Designing a minibinder for a Hahella hydrogenase maturation protease

The starting design is a helical minibinder of 81 residues, which rests its first and third helices against the target, a hydrogenase maturation protease from Hahella.

Target sequence: MRVGRFYMNGGLTLIIGYGNPGRQDDGLGPEFVRRVDDGNWQGVSTQVNYQLTVEDAVDIARYPRIIFVDATIEPSIATEQGFSFTPVGEASGQPFASHSLTPGSLMELARTLFDARAEAYILAISGYEFDQFEEKLSARAEANLLNALDYCRQWLQRHPVSELESHA

Starting binder sequence: MSERERFGRVLFRIAIEAIEEFYERRLEYISDEELRRIIRRYIRRYRLSPRMAREIERMLFIFFALFLEQRRERRERERRR

Predicted structure:
């Protein structure tokens, strides 16, 4: 199922949410995707992973646009709404390594081996509680998630992807 | 169809099919020789020049070596936690 042609709505944007839903706010990525699926967003396909995988490079090469969604605790999250939305670009700089995949290294792998042409973005959502085995977001993480969902939906509406930019 | 377009299509198709085989058979701890044998089996299904076949094998080997390394590492982490 995960390998092959699993696309919701057949969209031109692939949203990849990743993290551990069993570790409180580390479930922000997967929960983001669940909310997108429940909202029947047009023009998107979704994928949920515990972590980024090497085989994701194959799926990435099929789309003109990728959005990676993950939880973060880093101080670089500066918005009052509790998330950042930034392009994955030339700043990835690091040699790829299969066991330490980042959005940047994964895009480099897809580009190098499968001629991926996708533009890619990181939607990083601030989380606060990670230490307990519990399938529940903190109240603050929930608020940030809702803000990120609203922003992402509006952003996609304002930035449609042309089919001329797809790889298929 | 240009040679570059054919190269890309064959590479992509084999990658998808082989990924499915690795998942279905739970192939994680195989030697480099076994990996090359599997890749060559997929390549032989296509009528490719020897040059194109070698290049596709090279790229697929790099990809699947990384793929298998990540799967083994995930398995090891799960056993240690």
């Amino acid at each position: 199922m995960r390998v092959g042609r699993f696309y919701m709505n057949g969209g031109l944007t692939l949203i990849i949410g990743y993290g551990n839903p069993g570790r409180q706010d580390d479930g922000l990525g997967p929960e983001f995707v669940r909310r997108v699926d429940d909202g029947n967003w047009q023009g998107v396909s979704t994928q949920v992973n515990y972590q980024l995988t090497v085989e994701d490079a194959v799926d990435i090469a099929r789309y003109p646009r990728i959005i990676f969604v993950d939880a973060t605790i880093e101080p670089s999250i500066a918005t009052e709404q509790g998330f950042s939305f930034t392009p994955v670009g030339e700043a990835s700089g690091q040699p790829f390594a299969s066991h330490s995949l980042t959005p940047g290294s994964l895009m480099e792998l897809a580009r190098t081996l499968f001629d991926a042409r996708a533009e890619a973005y990181i939607l990083a959502i601030s989380g606060y509680e990670f230490d307990q085995f519990e399938e529940k977001l903190s109240a603050r993480a929930e608020a940030n998630l809702l803000n990120a969902l609203d922003y992402c939906r509006q952003w996609l509406q304002r930035h449609p992807v042309s089919e001329l930019e797809s790889h298929a | 169809m240009s040679e570059r377009e054919r190269f890309g299509r064959v590479l992509f198709r084999i990658a998808i099919e082989a990924i499915e085989e690795f998942y279905e058979r739970r192939l994680e701890y195989i030697s480099d020789e076994e990996l090359r044998r599997i890749i060559r089996r997929y390549i032989r299904r296509y009528r490719l020049s020897p040059r194109m076949a070698r290049e596709i094998e090279r790229m697929l080997f790099i990809f699947f070596a990384l793929f298998l390394e990540q799967r083994r590492e995930r398995r090891e982490r799960e056993r240690r936690r």

On the binder's first helix, L11 and A15 meet the target's F114, F12 and I16 meet its V58, and I19 and Y23 reach its E55. On the third helix, M59, F63, L66 and F67 cover a largely hydrophobic surface that includes the target's V54, V58, F96, L113 and F114. Farther along, the binder's Q70 hydrogen-bonds to the backbone of the target's L52 and V54, and other polar side chains reach the target's loops at Q51, S98 and H99.

All structures and outcomes here come from computer prediction, with nothing measured. Each design is made from the baseline, meaning the best design so far, and compared with it. Changes always refer to binder residues.

1. L66R puts arginine on the third helix, where leucine lies against the target's V54 and F96. Is predicted binding impaired by L66R? Yes, severely, and the starting design remains the baseline. The variant has no reliable placement on the target. The likely reason is that a long, charged side chain is a poor substitute for leucine between nonpolar neighbors, which offer nothing to pair with its charge.

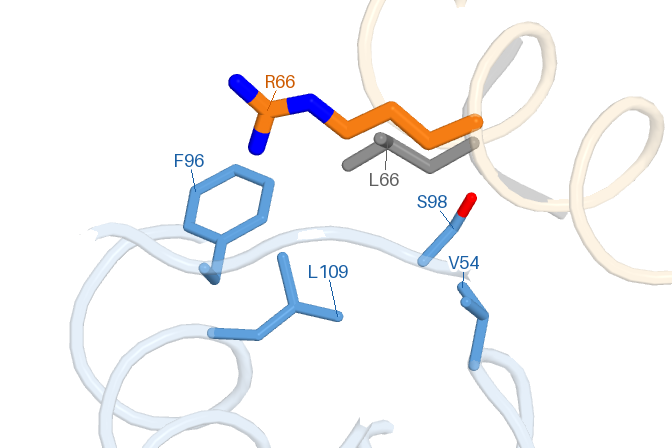
L66R laid onto the earlier design's pose near the target's V54, F96, S98 and L109, with the old side chain gray, the new one orange and target residues blue. The close-ups each come from a single predicted structure, whose polar contacts are dashed; only those that persist from model to model count as bonds in the text.

2. I19W replaces a first-helix isoleucine that touches the target's E55 with the much larger tryptophan. Where does I19W stand relative to the baseline in predicted binding? Behind it, so the change is dropped. W19 reaches both E55 and V58, but the binder shifts. Its L11 moves from the target's F114 to L113, its F12 leaves V58 for D115, its I16 picks up F114, and its Y23 loses a hydrogen bond to E55. The bulky ring seems to gain contact by displacing its neighbors.

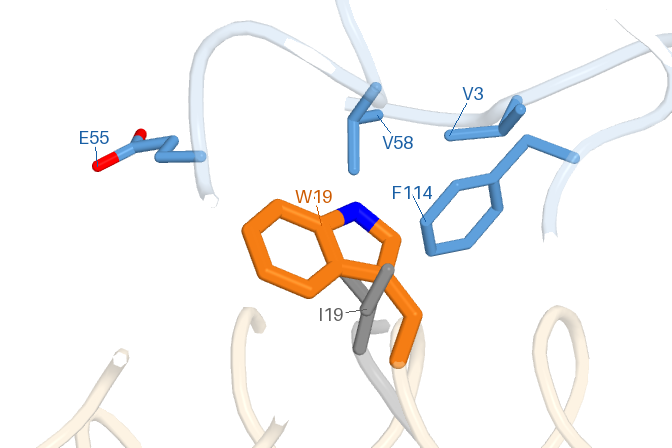
I19W, with the old binder laid onto the new pose, beside the target's V3, E55, V58 and F114.

3. Y23K changes the first-helix tyrosine that leans on the target's E55 and hydrogen-bonds to it. Is Y23K predicted to strengthen or weaken binding? To strengthen it, and this design becomes the baseline. K23 forms a salt bridge with E55. A flexible, positively charged side chain probably complements that carboxylate better than a neutral hydroxyl does, enough to make up for losing the ring.

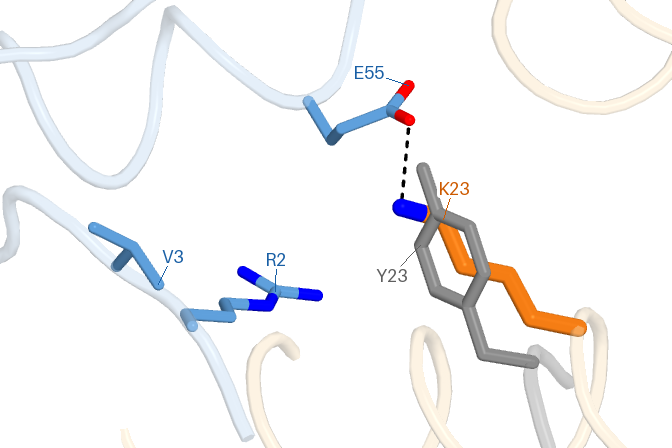
Y23K with the target's R2, V3 and E55.

4. A18L enlarges a first-helix alanine that makes no consistent contact with the target. Is predicted binding preserved, improved or reduced by A18L? Preserved, and the baseline keeps its alanine. Leucine finds no steady partner either, so the added hydrophobic surface apparently has nothing to bury itself against.

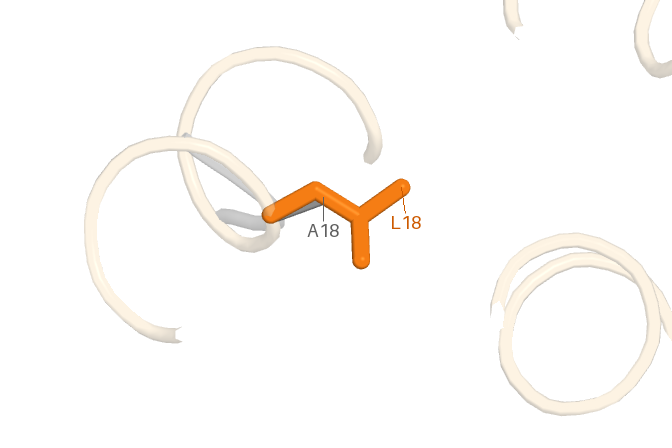
A18L, with no target residue near enough to be drawn.

5. E73K reverses the charge of a third-helix glutamate that rests against the target's H99. How does E73K alter the predicted interaction? It diminishes it, and the change is set aside. K73 only grazes H99. Reduced contact may contribute, and a positive charge may be less welcome beside a histidine, which can itself carry one.

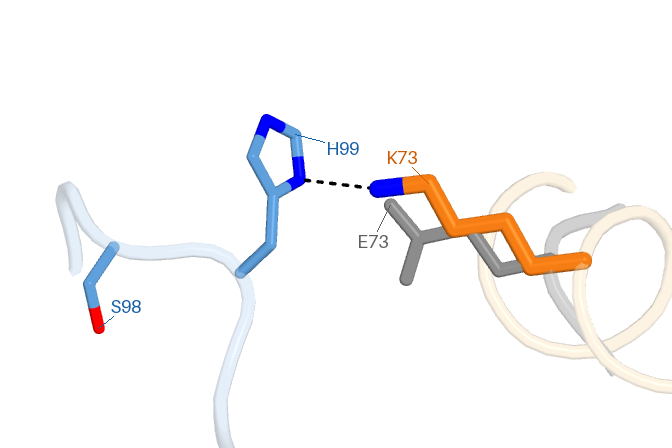
E73K beside the target's S98 and H99.

6. R81M changes the binder's last residue, which lies near the target's like-charged R23 in the starting design but has no lasting contact in the baseline. Does R81M impair predicted binding? No, it is preserved, and the baseline stands. Methionine also stays clear of the target, suggesting that this tail position contributes little.

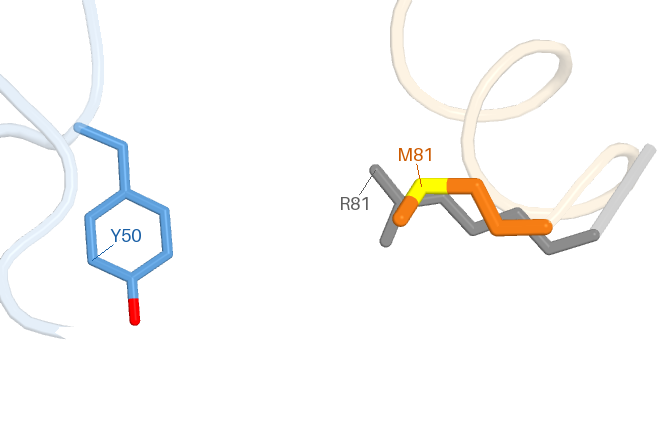
R81M and the target's Y50.

7. F63H alters a third-helix phenylalanine that nestles among the target's V54, E55, V58, L113 and F114. Where does F63H fall against the baseline in predicted binding? Far behind, so F63 stays. The prediction cannot settle on a bound arrangement. Histidine is also a flat ring, but it is smaller and more polar, and probably neither fills this mostly hydrophobic pocket nor finds partners for its nitrogens.

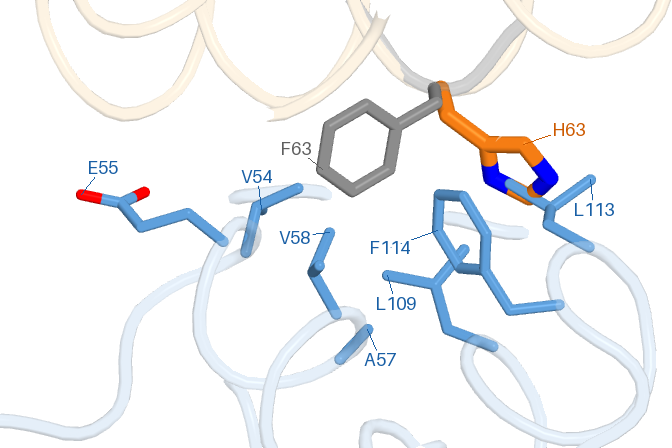
F63H laid onto the earlier design's pose, among the target's V54, E55, A57, V58, L109, L113 and F114.

8. F63M offers the same pocket, between the target's V54, V58, L113 and F114, a flexible nonpolar chain in place of the ring. Is F63M expected to strengthen or weaken binding? To weaken it greatly, and it is discarded. Again no dependable pose emerges. Hydrophobic character alone appears insufficient, and the pocket may need the broad, rigid shape of phenylalanine.

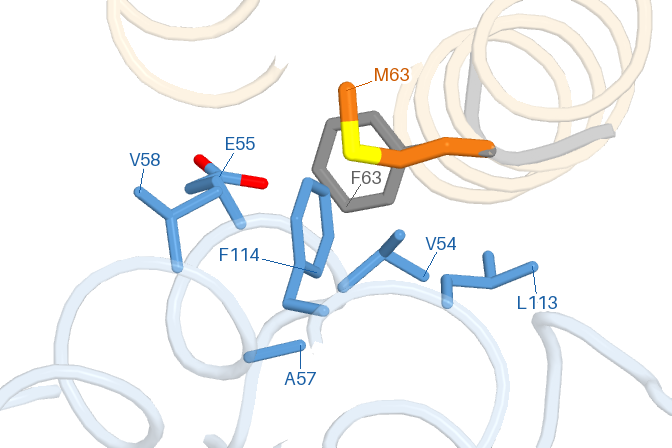
F63M laid onto the earlier design's pose, among the target's V54, E55, A57, V58, L113 and F114.

9. R77Y replaces an arginine late in the third helix that, in the baseline, only brushes the target's Q51. Does R77Y preserve, improve or reduce predicted binding? It preserves it, leaving the baseline as it is. Tyrosine makes no regular contact with the target, so the faint touch it gives up was probably worth little.

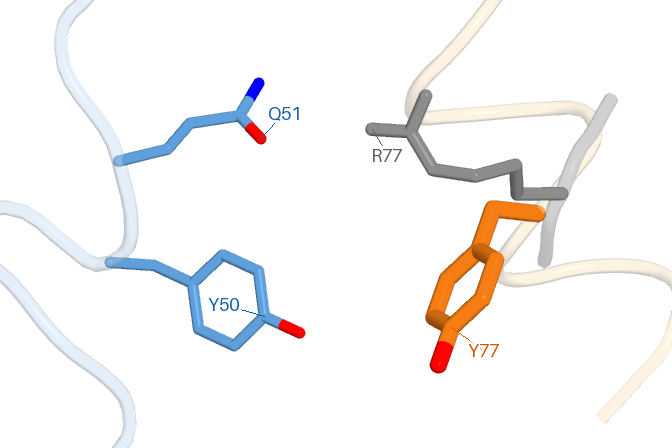
R77Y near the target's Y50 and Q51.

10. M59F/E73N changes two third-helix residues, the methionine against the target's L113 and the glutamate against its H99. What does this pair do to the predicted interaction? It leaves it about the same, and neither change is kept. F59 still lies on L113, N73 lightly touches S98 and H99, and the binder's Q70 gains a hydrogen bond to the backbone of S98. Both changes may be harmless, or a gain may offset a loss; this design cannot tell us which.

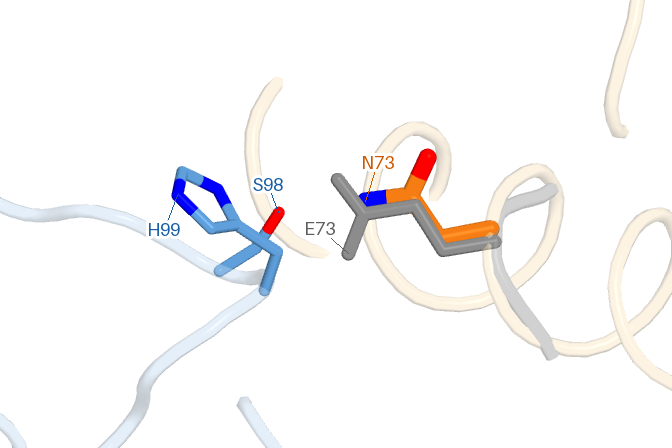
E73N with the target's S98 and H99.

11. L11R/E73A places arginine where a first-helix leucine meets the target's F114, and trims the glutamate next to the target's H99 to alanine. Is predicted binding impaired by L11R/E73A? Yes, heavily, and both changes are dropped. No trustworthy complex is found. A charge at the hydrophobic contact with F114 is a plausible cause, but the loss of the glutamate may also matter, and neither change is tested alone.

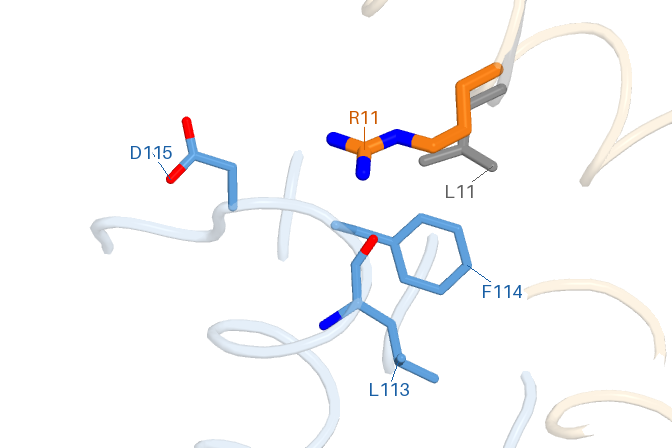
L11R laid onto the earlier design's pose, near the target's L113, F114 and D115.

12. F12L/E20D shortens two first-helix side chains. F12 lies across the target's V58, A61 and R62, while E20 has no consistent partner. Where does F12L/E20D stand against the baseline in predicted binding? Ahead, and both changes carry forward with Y23K. L12 keeps V58 and A61, gives up R62 and reaches F114, while D20 remains out of contact. The binder's R4 also comes near the target's R117, a like-charge pairing that would hardly help. Leucine may fit the hydrophobic surface more neatly, though the gain belongs to the pair.

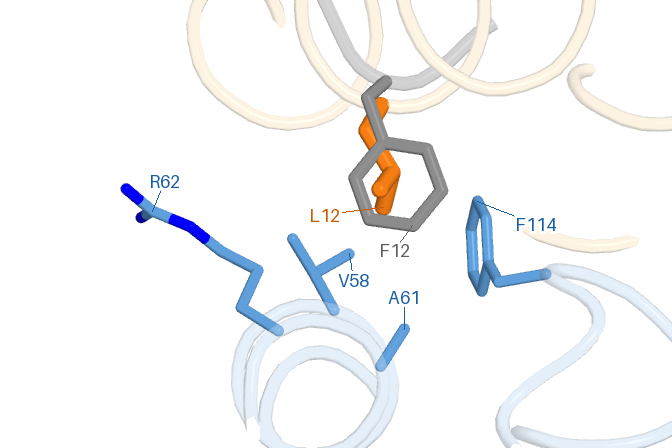
F12L with the target's V58, A61, R62 and F114.

13. L66M/F67Y changes neighbors on the third helix. In the current baseline, L66 touches the target's V54, and F67 touches V54 and E55. Is this pair predicted to strengthen or weaken binding? To weaken it sharply, so the baseline holds. The binder no longer takes up a convincing position. Both changes look conservative, but methionine loses leucine's branched shape and tyrosine adds a polar hydroxyl. Either or both could upset a close fit around V54.

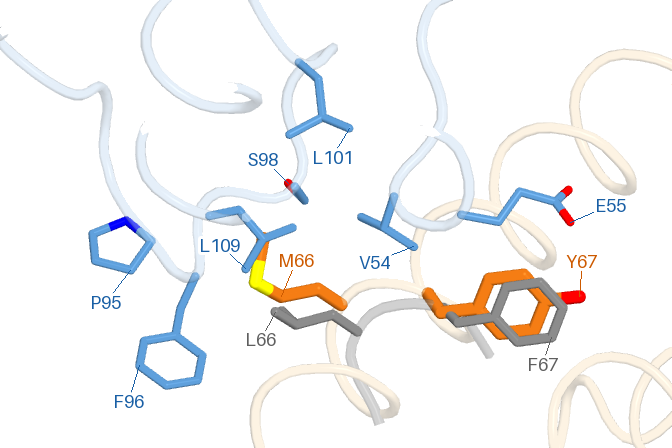
L66M/F67Y with the target's V54, E55, P95, F96, S98, L101 and L109.

14. F63W puts a larger aromatic side chain where phenylalanine contacts the target's V54, E55, V58, L113 and F114. Is predicted binding preserved, improved or reduced by F63W? Greatly reduced, and F63 is retained. As with histidine and methionine, no credible pose is found. Tryptophan is probably too large, and together these variants suggest a pocket selective for size and shape as well as hydrophobicity.

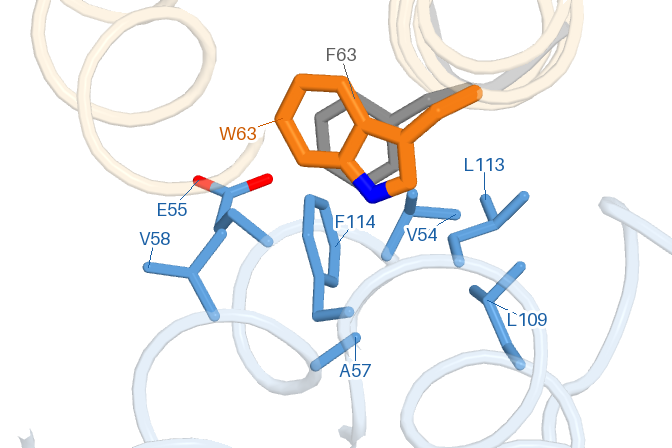
F63W among the target's V54, E55, A57, V58, L109, L113 and F114.

15. E69A removes the carboxylate from a third-helix residue that now just skims the target's S98. How does E69A affect the predicted interaction? It leaves it essentially unaltered, and the baseline keeps E69. Alanine makes similarly faint contact with S98, so the hydrogen bond seen here in the starting design seems dispensable.

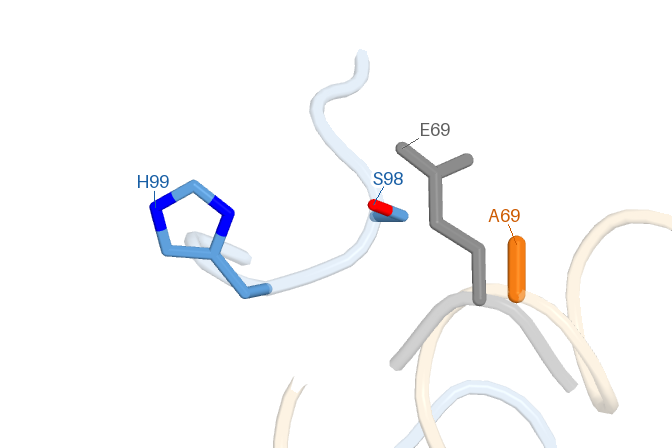
E69A near the target's S98 and H99.

16. M59K introduces a positive charge where the third-helix methionine rests on the target's L113. Does M59K impair predicted binding? Not at all; it enhances it, and this design becomes the baseline. K59 still lies along L113 and adds a hydrogen bond to the backbone of the target's T112. Lysine's hydrocarbon stem probably does methionine's job while its amino group reaches a backbone carbonyl, a bond that the earlier phenylalanine could not offer.

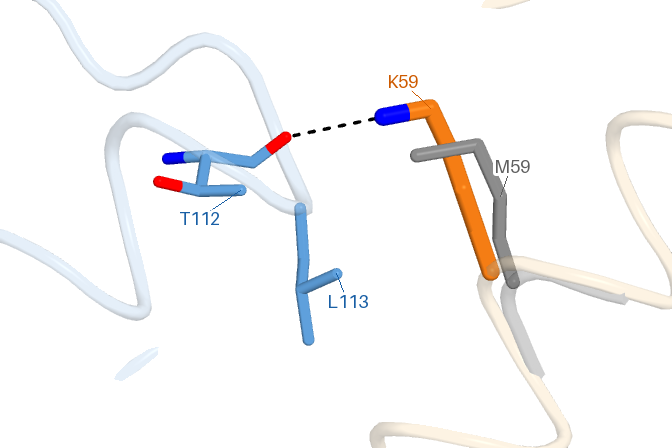
M59K with the target's T112 and L113.

17. L66E substitutes glutamate for the leucine that, in this baseline, contacts the target's V54, F96 and A97. Where does L66E stand relative to the baseline in predicted binding? Far behind, and it is not kept. E66 retains contact with V54 but loses F96 and A97. Given the result with arginine, this nonpolar site appears to disfavor charge of either sign.

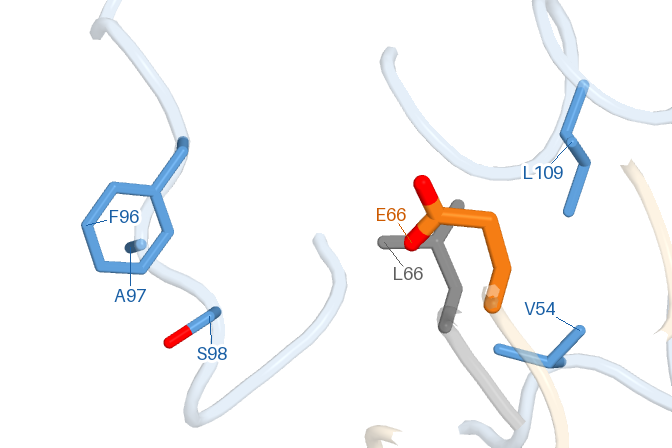
L66E with the target's V54, F96, A97, S98 and L109.

The best design overall is that of step 16, which carries F12L/E20D/Y23K/M59K. Its predicted binding is far better than that of the starting design, and its interface is modelled with confidence.

Final binder sequence: MSERERFGRVLLRIAIEAIDEFKERRLEYISDEELRRIIRRYIRRYRLSPRMAREIERKLFIFFALFLEQRRERRERERRR

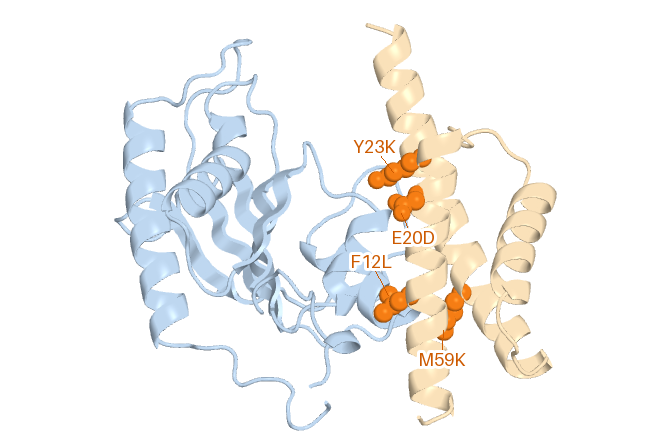
The whole final complex, with the target pale blue, the binder pale orange and side chains that differ from the start as orange spheres.

For this target, the predictions favor a closely fitted hydrophobic center. The binder needs phenylalanine at 63, among the target's V54, V58, L113 and F114, and does best with leucine at 66, against V54, F96 and A97. Its F67 and I62 extend that surface, while L11, L12, A15 and I16 cover the target's F114 and V58. The evidence for preferring L11, L12 and F67 comes only from paired changes.

Around this center, the predictions favor lysines with specific partners: the binder's K23 pairs with the target's E55, and its K59 reaches the backbone of T112. The binder's Q70 also bonds to the backbone of the target's L52 and V54, although it is never varied. Binder positions 18, 69, 77 and 81 tolerate the changes tried, without benefit. The predictions advise against histidine, methionine or tryptophan at 63, charge at 66, the bulk of tryptophan at 19, and lysine at 73 beside the target's H99.